# Mutations at the interface of a minibinder and an integron-associated effector binding protein

A tryptophan on a helix marks the binding site of the target, an integron-associated effector binding protein domain-containing protein from Actinomycetes. A 63-residue minibinder is modelled against this helix and the surrounding surface, using its own helix and strands.

Target sequence, possibly a single domain of the protein: MKVTERAALTVTGIEVVAGFGDLRTAVPAAWTMLFSRCSELPAPQDGVFVEMSTELGKGRYREVVGVAVEGNAYTPQGMRTVRFPAGRFLHHRHEGQVKDITLGFEAMYAWAAETGLRLGPRKVDVGYRLDSLDGPHDLFIDIVE

Starting binder sequence: LNPNGLRFYRFKEIFTEGDDVEERVWNVITSSEAYVKAIASLIRGLIPFFERKYGVKIKLEVS

This is the structural model for those sequences.
Amino acid sequence: MKVTERAALTVTGIEVVAGFGDLRTAVPAAWTMLFSRCSELPAPQDGVFVEMSTELGKGRYREVVGVAVEGNAYTPQGMRTVRFPAGRFLHHRHEGQVKDITLGFEAMYAWAAETGLRLGPRKVDVGYRLDSLDGPHDLFIDIVE
Amino acid sequence: LNPNGLRFYRFKEIFTEGDDVEERVWNVITSSEAYVKAIASLIRGLIPFFERKYGVKIKLEVS
Repeated sequence: MKVTERAALTVTGIEVVAGFGDLRTAVPAAWTMLFSRCSELPAPQDGVFVEMSTELGKGRYREVVGVAVEGNAYTPQGMRTVRFPAGRFLHHRHEGQVKDITLGFEAMYAWAAETGLRLGPRKVDVGYRLDSLDGPHDLFIDIVE
Repeated sequence: LNPNGLRFYRFKEIFTEGDDVEERVWNVITSSEAYVKAIASLIRGLIPFFERKYGVKIKLEVS
């Protein structure tokens, strides 16, 4: 676990805004759609796709799955380009299986509670690769105050 | 006549939780069967992650 500063991150991809119950079908579907349309996007940086998640409150979430882009990238029809501003993040490198990423995030929340760090509503998961799913993921949660 | 061997591939995701079943379907049009297989392989590899995160069972059928 490490506190780090990140530059602003811009992602182009498939956006889902829904309550948690609807995410169970909408997010897997968004990944399927993204992979089926990945030729319409710039080549992913380091071959890596990302997921951005924002808790909007009242049980609702904004999810974007896609590729990190430089500034003025073209946004394909039916996709969105979303920007996370620069800021401080809790960083955890997950080197386990992709199915265990939720345990990685759980460990981040536990570590923040033990150290008195307040975490915000935004998460980034960097590490989805076309050639290997079990490669490392860099997990980020924003820090408030 | 489909130039360059373009074919429709149908991806069907079947989501099950208790008695609830939901299906989502896409078509992918490509001349590359290898591309279709690569996409299917990635999605199947992510299924255990989605099942753990969301508490749902997922099956992918490609035709």

Every structure and outcome here is computed, with each verdict resting on a structure prediction model's interface score and not on an experiment. Each design is made from, and compared with, the incumbent, meaning the best design so far.

## Pro48Gln

Pro48, in the binder's helix, rests against Lys99 in a target loop. With glutamine here, the design scores far below the starting sequence and is dropped. It has no reliable bound model, so contacts cannot explain the loss, though proline's rigid ring may help set the local shape of the helix.

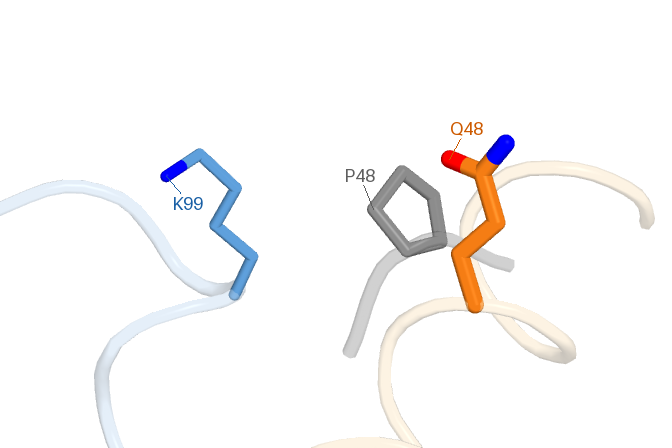
Pro48Gln is overlaid on the incumbent's pose beside target Lys99, with the old side chain gray, the new one orange and the target blue. In every panel, a dashed line is a polar contact in that particular model; the text follows the consensus of the predictions, so the two can differ.

## Phe15Gln+Arg24Tyr

On the binder's first strand, Phe15 covers target Thr25 and Pro28. On the second, binder Arg24 hydrogen-bonds to target Thr25 and touches Ala29. The pair gives a much poorer predicted binder, and the incumbent stays. The model cannot place this design with confidence. Losing nonpolar cover over Pro28 is a plausible cause, but either mutation could be responsible.

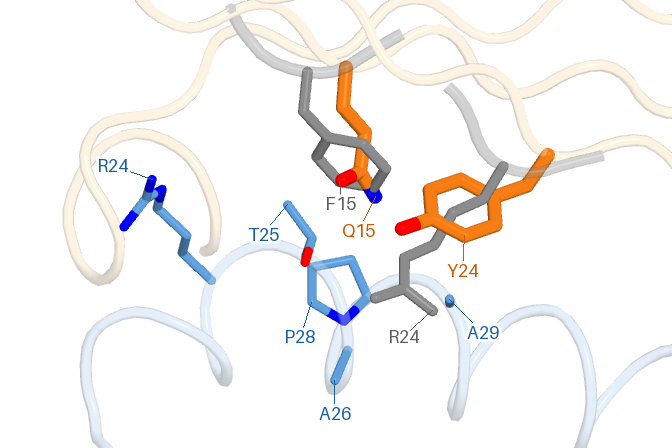
Phe15Gln+Arg24Tyr is shown with target Arg24, Thr25, Ala26, Pro28 and Ala29.

## Leu46Tyr+Phe49Tyr

Binder Leu46 sits among target Phe35, Val98, Tyr128 and Leu133, while Phe49, a helical turn away, meets target Val98, Lys99, Ile101 and Tyr128. This design is far inferior by the score and is set aside. No dependable pose emerges. A larger, more polar tyrosine may fit poorly in the leucine's hydrophobic surroundings, although the pairing leaves this unproven.

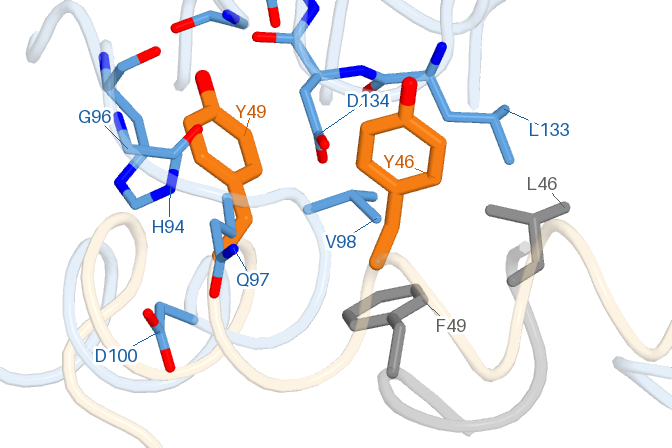
Leu46Tyr+Phe49Tyr is overlaid on the incumbent's pose near target residues including Val98, Asp100 and Leu133.

## Phe49Val

The ring of binder Phe49 spans target Val98, Lys99, Ile101 and Tyr128. Shrinking it to valine leaves the score about level, and the incumbent is retained. Valine reaches only Val98 and Lys99, while binder Trp26 gains target Ser36 and binder Leu46 gains target Trp31. Either the ring's extra reach matters little or these adjustments offset its loss.

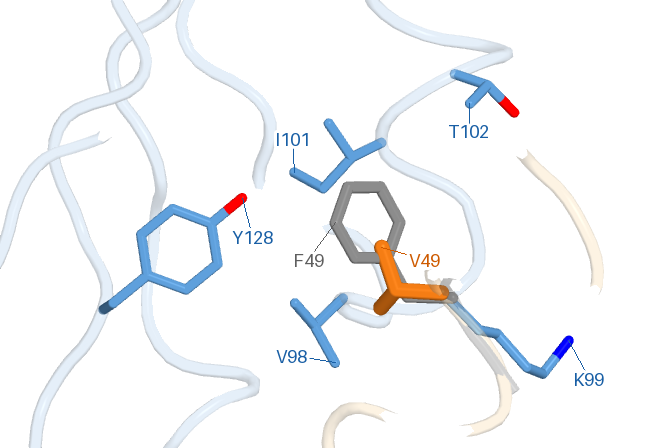
Phe49Val is shown with target Val98, Lys99, Ile101, Thr102 and Tyr128.

## Phe49Asn+Lys53His

Binder Phe49 lies against the target surface around Val98 and Ile101, and its helix neighbor Lys53 forms a salt bridge with target Glu51 and touches Thr102. Predicted binding is essentially unchanged, so neither mutation is kept. Asn49 retains target Val98 and Lys99, and His53 hydrogen-bonds to Thr102. Binder Ile39 and Leu46 pick up target Ser36 and Trp31, respectively, which may help compensate for the lost ring and salt bridge.

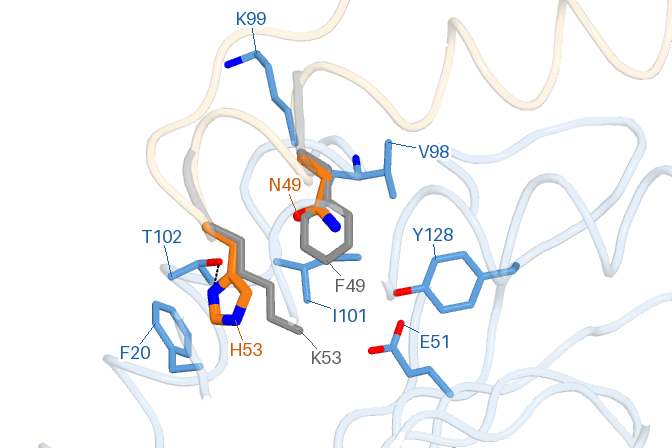
Phe49Asn+Lys53His appears with target residues including Glu51, Val98, Lys99 and Thr102.

## Val28Gln+Phe50Met

Val28, on the binder's second strand, only grazes target Ser36, whereas Phe50, on its helix, presses against target Pro28 and Trp31. The design is predicted to bind much more weakly and is discarded. Its placement on the target is uncertain. Methionine may be a poor substitute for a flat ring against proline and tryptophan, but Gln28 could also contribute.

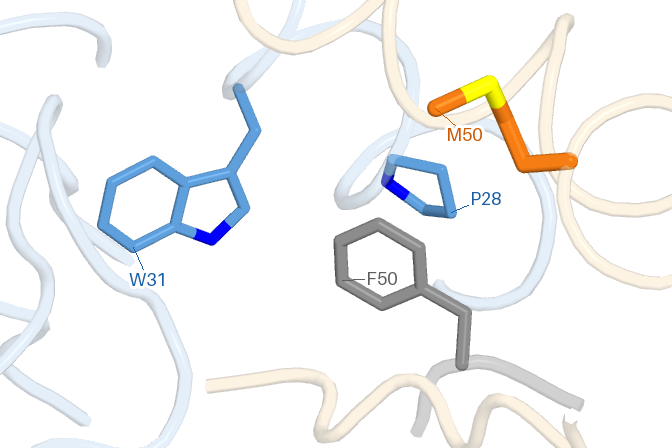
Phe50Met is overlaid on the incumbent's pose beside target Pro28 and Trp31.

## Phe15Asn+Phe49Ile

Binder Phe15 contacts target Thr25 and Pro28, and binder Phe49 contacts the patch around target Val98. The design scores below the incumbent, which remains in place. Asn15 keeps Thr25 and hydrogen-bonds to the backbone of target Arg24 but loses Pro28, while Ile49 touches only Val98. Since position 49 tolerates valine and asparagine, the loss of Phe15 is the likelier cause.

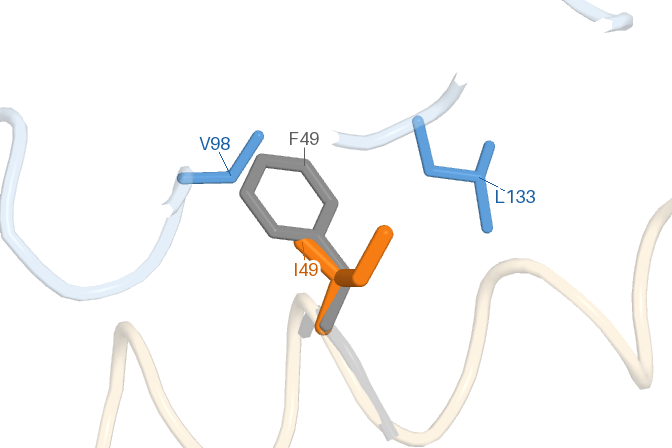
Phe49Ile is shown with target Val98 and Leu133, with the old binder overlaid on the new pose.

## Glu13Phe

Glu13, on the binder's first strand, hydrogen-bonds to target Thr32. With phenylalanine, the design is predicted to bind far more tightly and becomes the incumbent.

The new ring only brushes target Pro28 and Thr32. Nearby, binder Phe11 gains target Thr32, binder Tyr35 settles against target Ser36, and binder Glu22 trades target Thr25 for a salt bridge with target Arg24. Binder Arg24 loses its hydrogen bond to Thr25, and binder Ile58 leaves Pro28. The ring's light contacts hardly explain so large a gain, which may instead reflect removing a charge from a largely nonpolar interface and reseating the strands.

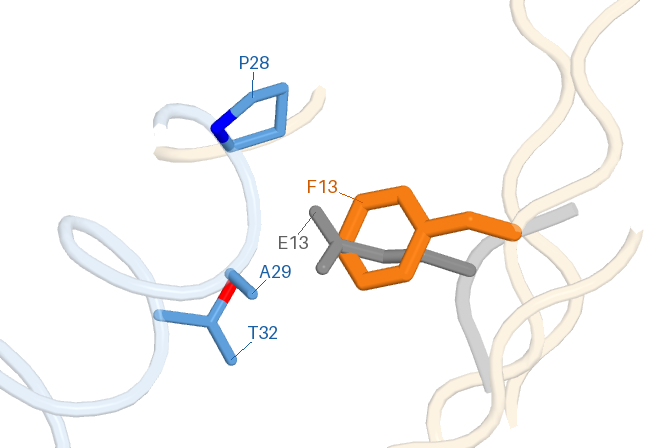
Glu13Phe is shown with target Pro28, Ala29 and Thr32.

## Glu22Arg+Tyr54Met

Binder Glu22 now pairs with target Arg24, and Tyr54, late in the binder's helix, nestles among target Phe20, Leu23, Arg24 and Val27. The result falls far below the Glu13Phe incumbent by the score and is not kept. There is no trustworthy pose to inspect. Repulsion between arginines, loss of aromatic packing, or both could account for the drop.

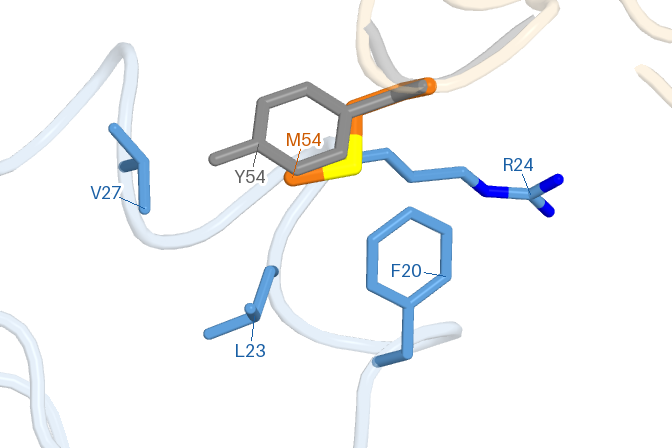
Tyr54Met is overlaid on the incumbent's pose among target Phe20, Leu23, Arg24 and Val27.

## Tyr35Leu+Phe49Tyr

In the binder's helix, Tyr35 hydrogen-bonds to the backbone of target Phe35 and Ser36, and Phe49 touches target Val98 and Ile101. This design is a better predicted binder, and both mutations are carried forward.

Tyr49 keeps the ring's contacts and adds hydrogen bonds to target Glu51 and Tyr128. Leu35 merely skims target Phe35, while binder Phe13 closes onto target Pro28. The new hydroxyl is a plausible source of the gain, though its effect is not isolated. Its acceptance here also points to Leu46Tyr as the likelier problem in the earlier tyrosine pair.

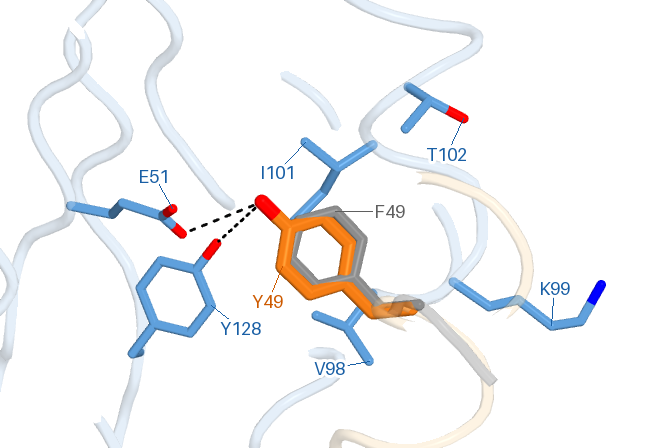
Phe49Tyr appears with target residues including Glu51, Val98, Ile101 and Tyr128.

## Ile39Asn+Val56Trp

Ile39, in the binder's helix, lies against target Phe35 and Ser36, and Val56, in a binder loop, touches target Arg24. The design is inferior by the score, so the incumbent stands. Asn39 keeps Phe35 and hydrogen-bonds to the backbone of target Thr32, while Trp56 finds no new partner. The salt bridge from binder Glu22 to target Arg24 disappears, as does the hydrogen bond from binder Tyr49 to target Tyr128. These losses may outweigh the new bond.

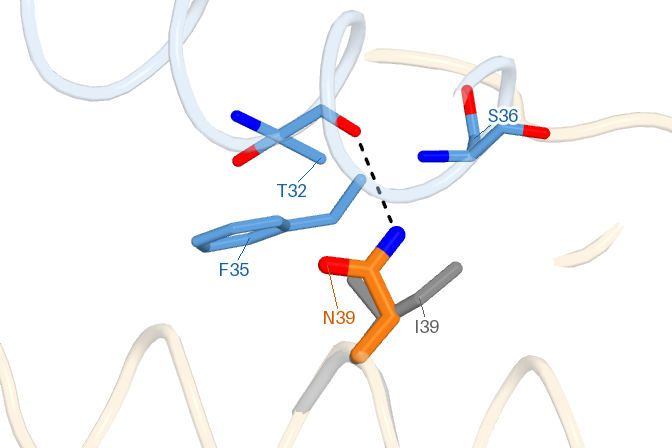
Ile39Asn is shown with target Thr32, Phe35 and Ser36.

## Phe15Gln+Lys53Asp

In the incumbent, Phe15 touches target Thr25, and Lys53 pairs with target Glu51 beside Thr102. Predicted binding is much weaker after these mutations, and both are dropped. The model settles on no convincing pose. Aspartate could repel Glu51, and the result again associates a polar residue at binder position 15 with a loss.

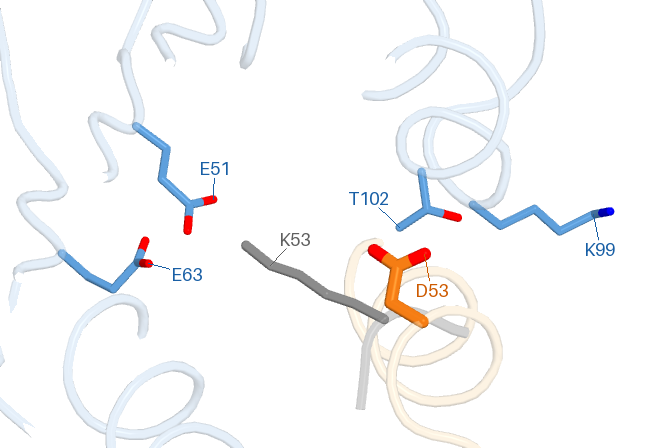
Lys53Asp is overlaid on the incumbent's pose near target Glu51, Glu63, Lys99 and Thr102.

## Phe8Arg+Trp26Val

Phe8, on the binder's first strand, has no consistent target contact, while Trp26, on the second, covers target Ala29 and Met33. The design scores above the incumbent and replaces it. Arg8 likewise lacks a steady partner, and Val26 meets target Ala29 and Thr32. Binder Glu22 gains target Thr25, and binder Arg24 gains target Ala29. A small, strand-favoring valine may let the sheet sit closer, although an indirect effect of Arg8 cannot be excluded.

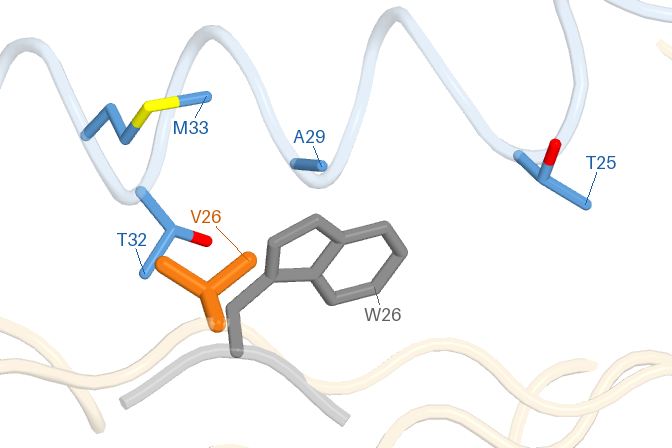
Trp26Val is shown with target Thr25, Ala29, Thr32 and Met33.

## Lys53Met

Binder Lys53 offers its charge to target Glu51 and leans on target Thr102. Methionine scores about the same and is not adopted. It preserves the Thr102 contact, which binder Arg52 now shares. The salt bridge therefore seems to add little net benefit, perhaps because pairing charges requires stripping water from them.

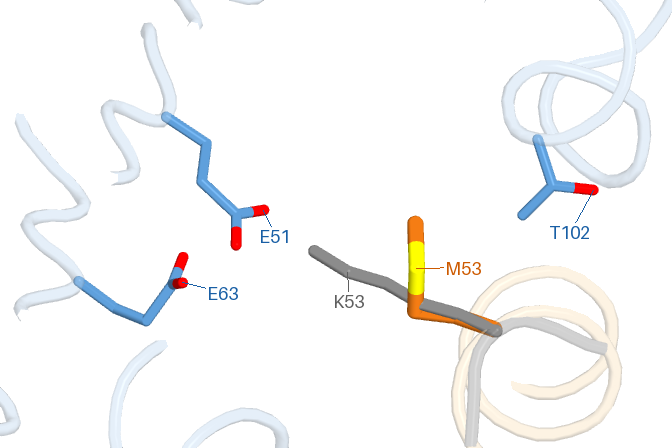
Lys53Met is shown with target Glu51, Glu63 and Thr102.

## Phe50Trp

Binder Phe50 rests on target Pro28 and Trp31. The tryptophan design is a comparable predicted binder, leaving the incumbent unchanged. Trp50 keeps the same partners, while binder Tyr49 gains target Thr102 and binder Leu46 loses target Trp31. This surface appears to accept either aromatic side chain without rewarding extra size.

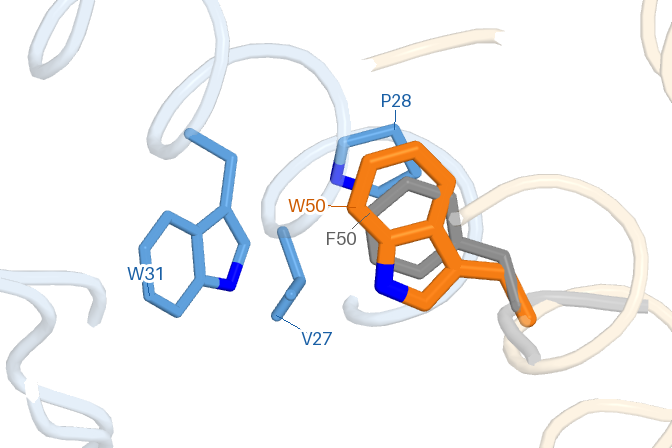
Phe50Trp is shown with target Val27, Pro28 and Trp31.

## Arg24Leu+Ile39Lys

Binder Arg24 stretches across target Thr25 and Ala29, and binder Ile39 meets target Phe35 and Ser36. The design is predicted to bind more weakly and is not retained. Leu24 reaches only Thr25, and Lys39 only Phe35. Reduced coverage of the target helix, or a charge beside its phenylalanine, may explain the decline.

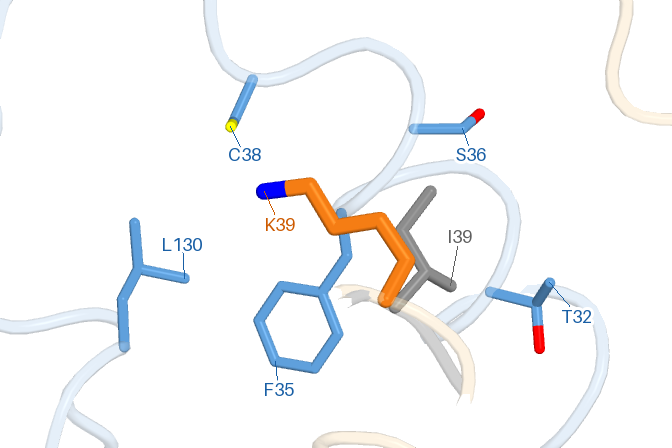
Ile39Lys is shown with target Thr32, Phe35, Ser36, Cys38 and Leu130.

## The resulting design and the target's preferences

The best design carries Phe8Arg+Glu13Phe+Trp26Val+Tyr35Leu+Phe49Tyr. It scores far above the start, and its interface is predicted with confidence.

Final binder sequence: LNPNGLRRYRFKFIFTEGDDVEERVVNVITSSEALVKAIASLIRGLIPYFERKYGVKIKLEVS

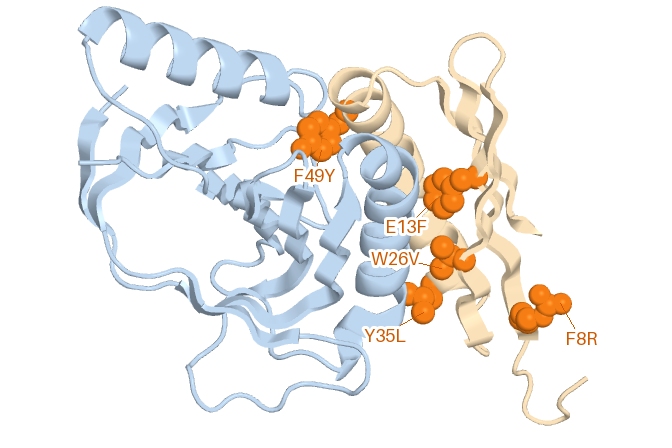
The final complex shows the target in pale blue and the binder in pale orange, with side chains that differ from the start as orange spheres.

The predictions favor a binder helix with a continuous hydrophobic face. Binder Ile39, Leu42, Ile43 and Leu46 surround target Phe35, an aromatic at position 50 covers target Pro28 and Trp31, and binder Tyr54 fills the patch around target Phe20 and Val27. Proline is strongly preferred to glutamine at position 48. Position 49 accepts smaller residues, though tyrosine can reach target Glu51, and position 53 tolerates lysine, methionine or histidine.

On the binder's strands, the predictions favor nonpolar cover along the target helix from Thr25 to Thr32. Phe13 has the clearest support, as the only improvement isolated by a single mutation, while paired mutations suggest keeping Phe15 and a compact Val26. At the edge, binder Glu17 and Glu22 complement the charge of target Arg24.

Apart from Gln48 and Glu13, the evidence on what to avoid comes from paired mutations and is tentative. In the binder, the predictions disfavor polar residues at 15 and 39, tyrosine at 46, loss of the ring at 50 or 54, and charges at 22 or 53 that match those of their target partners.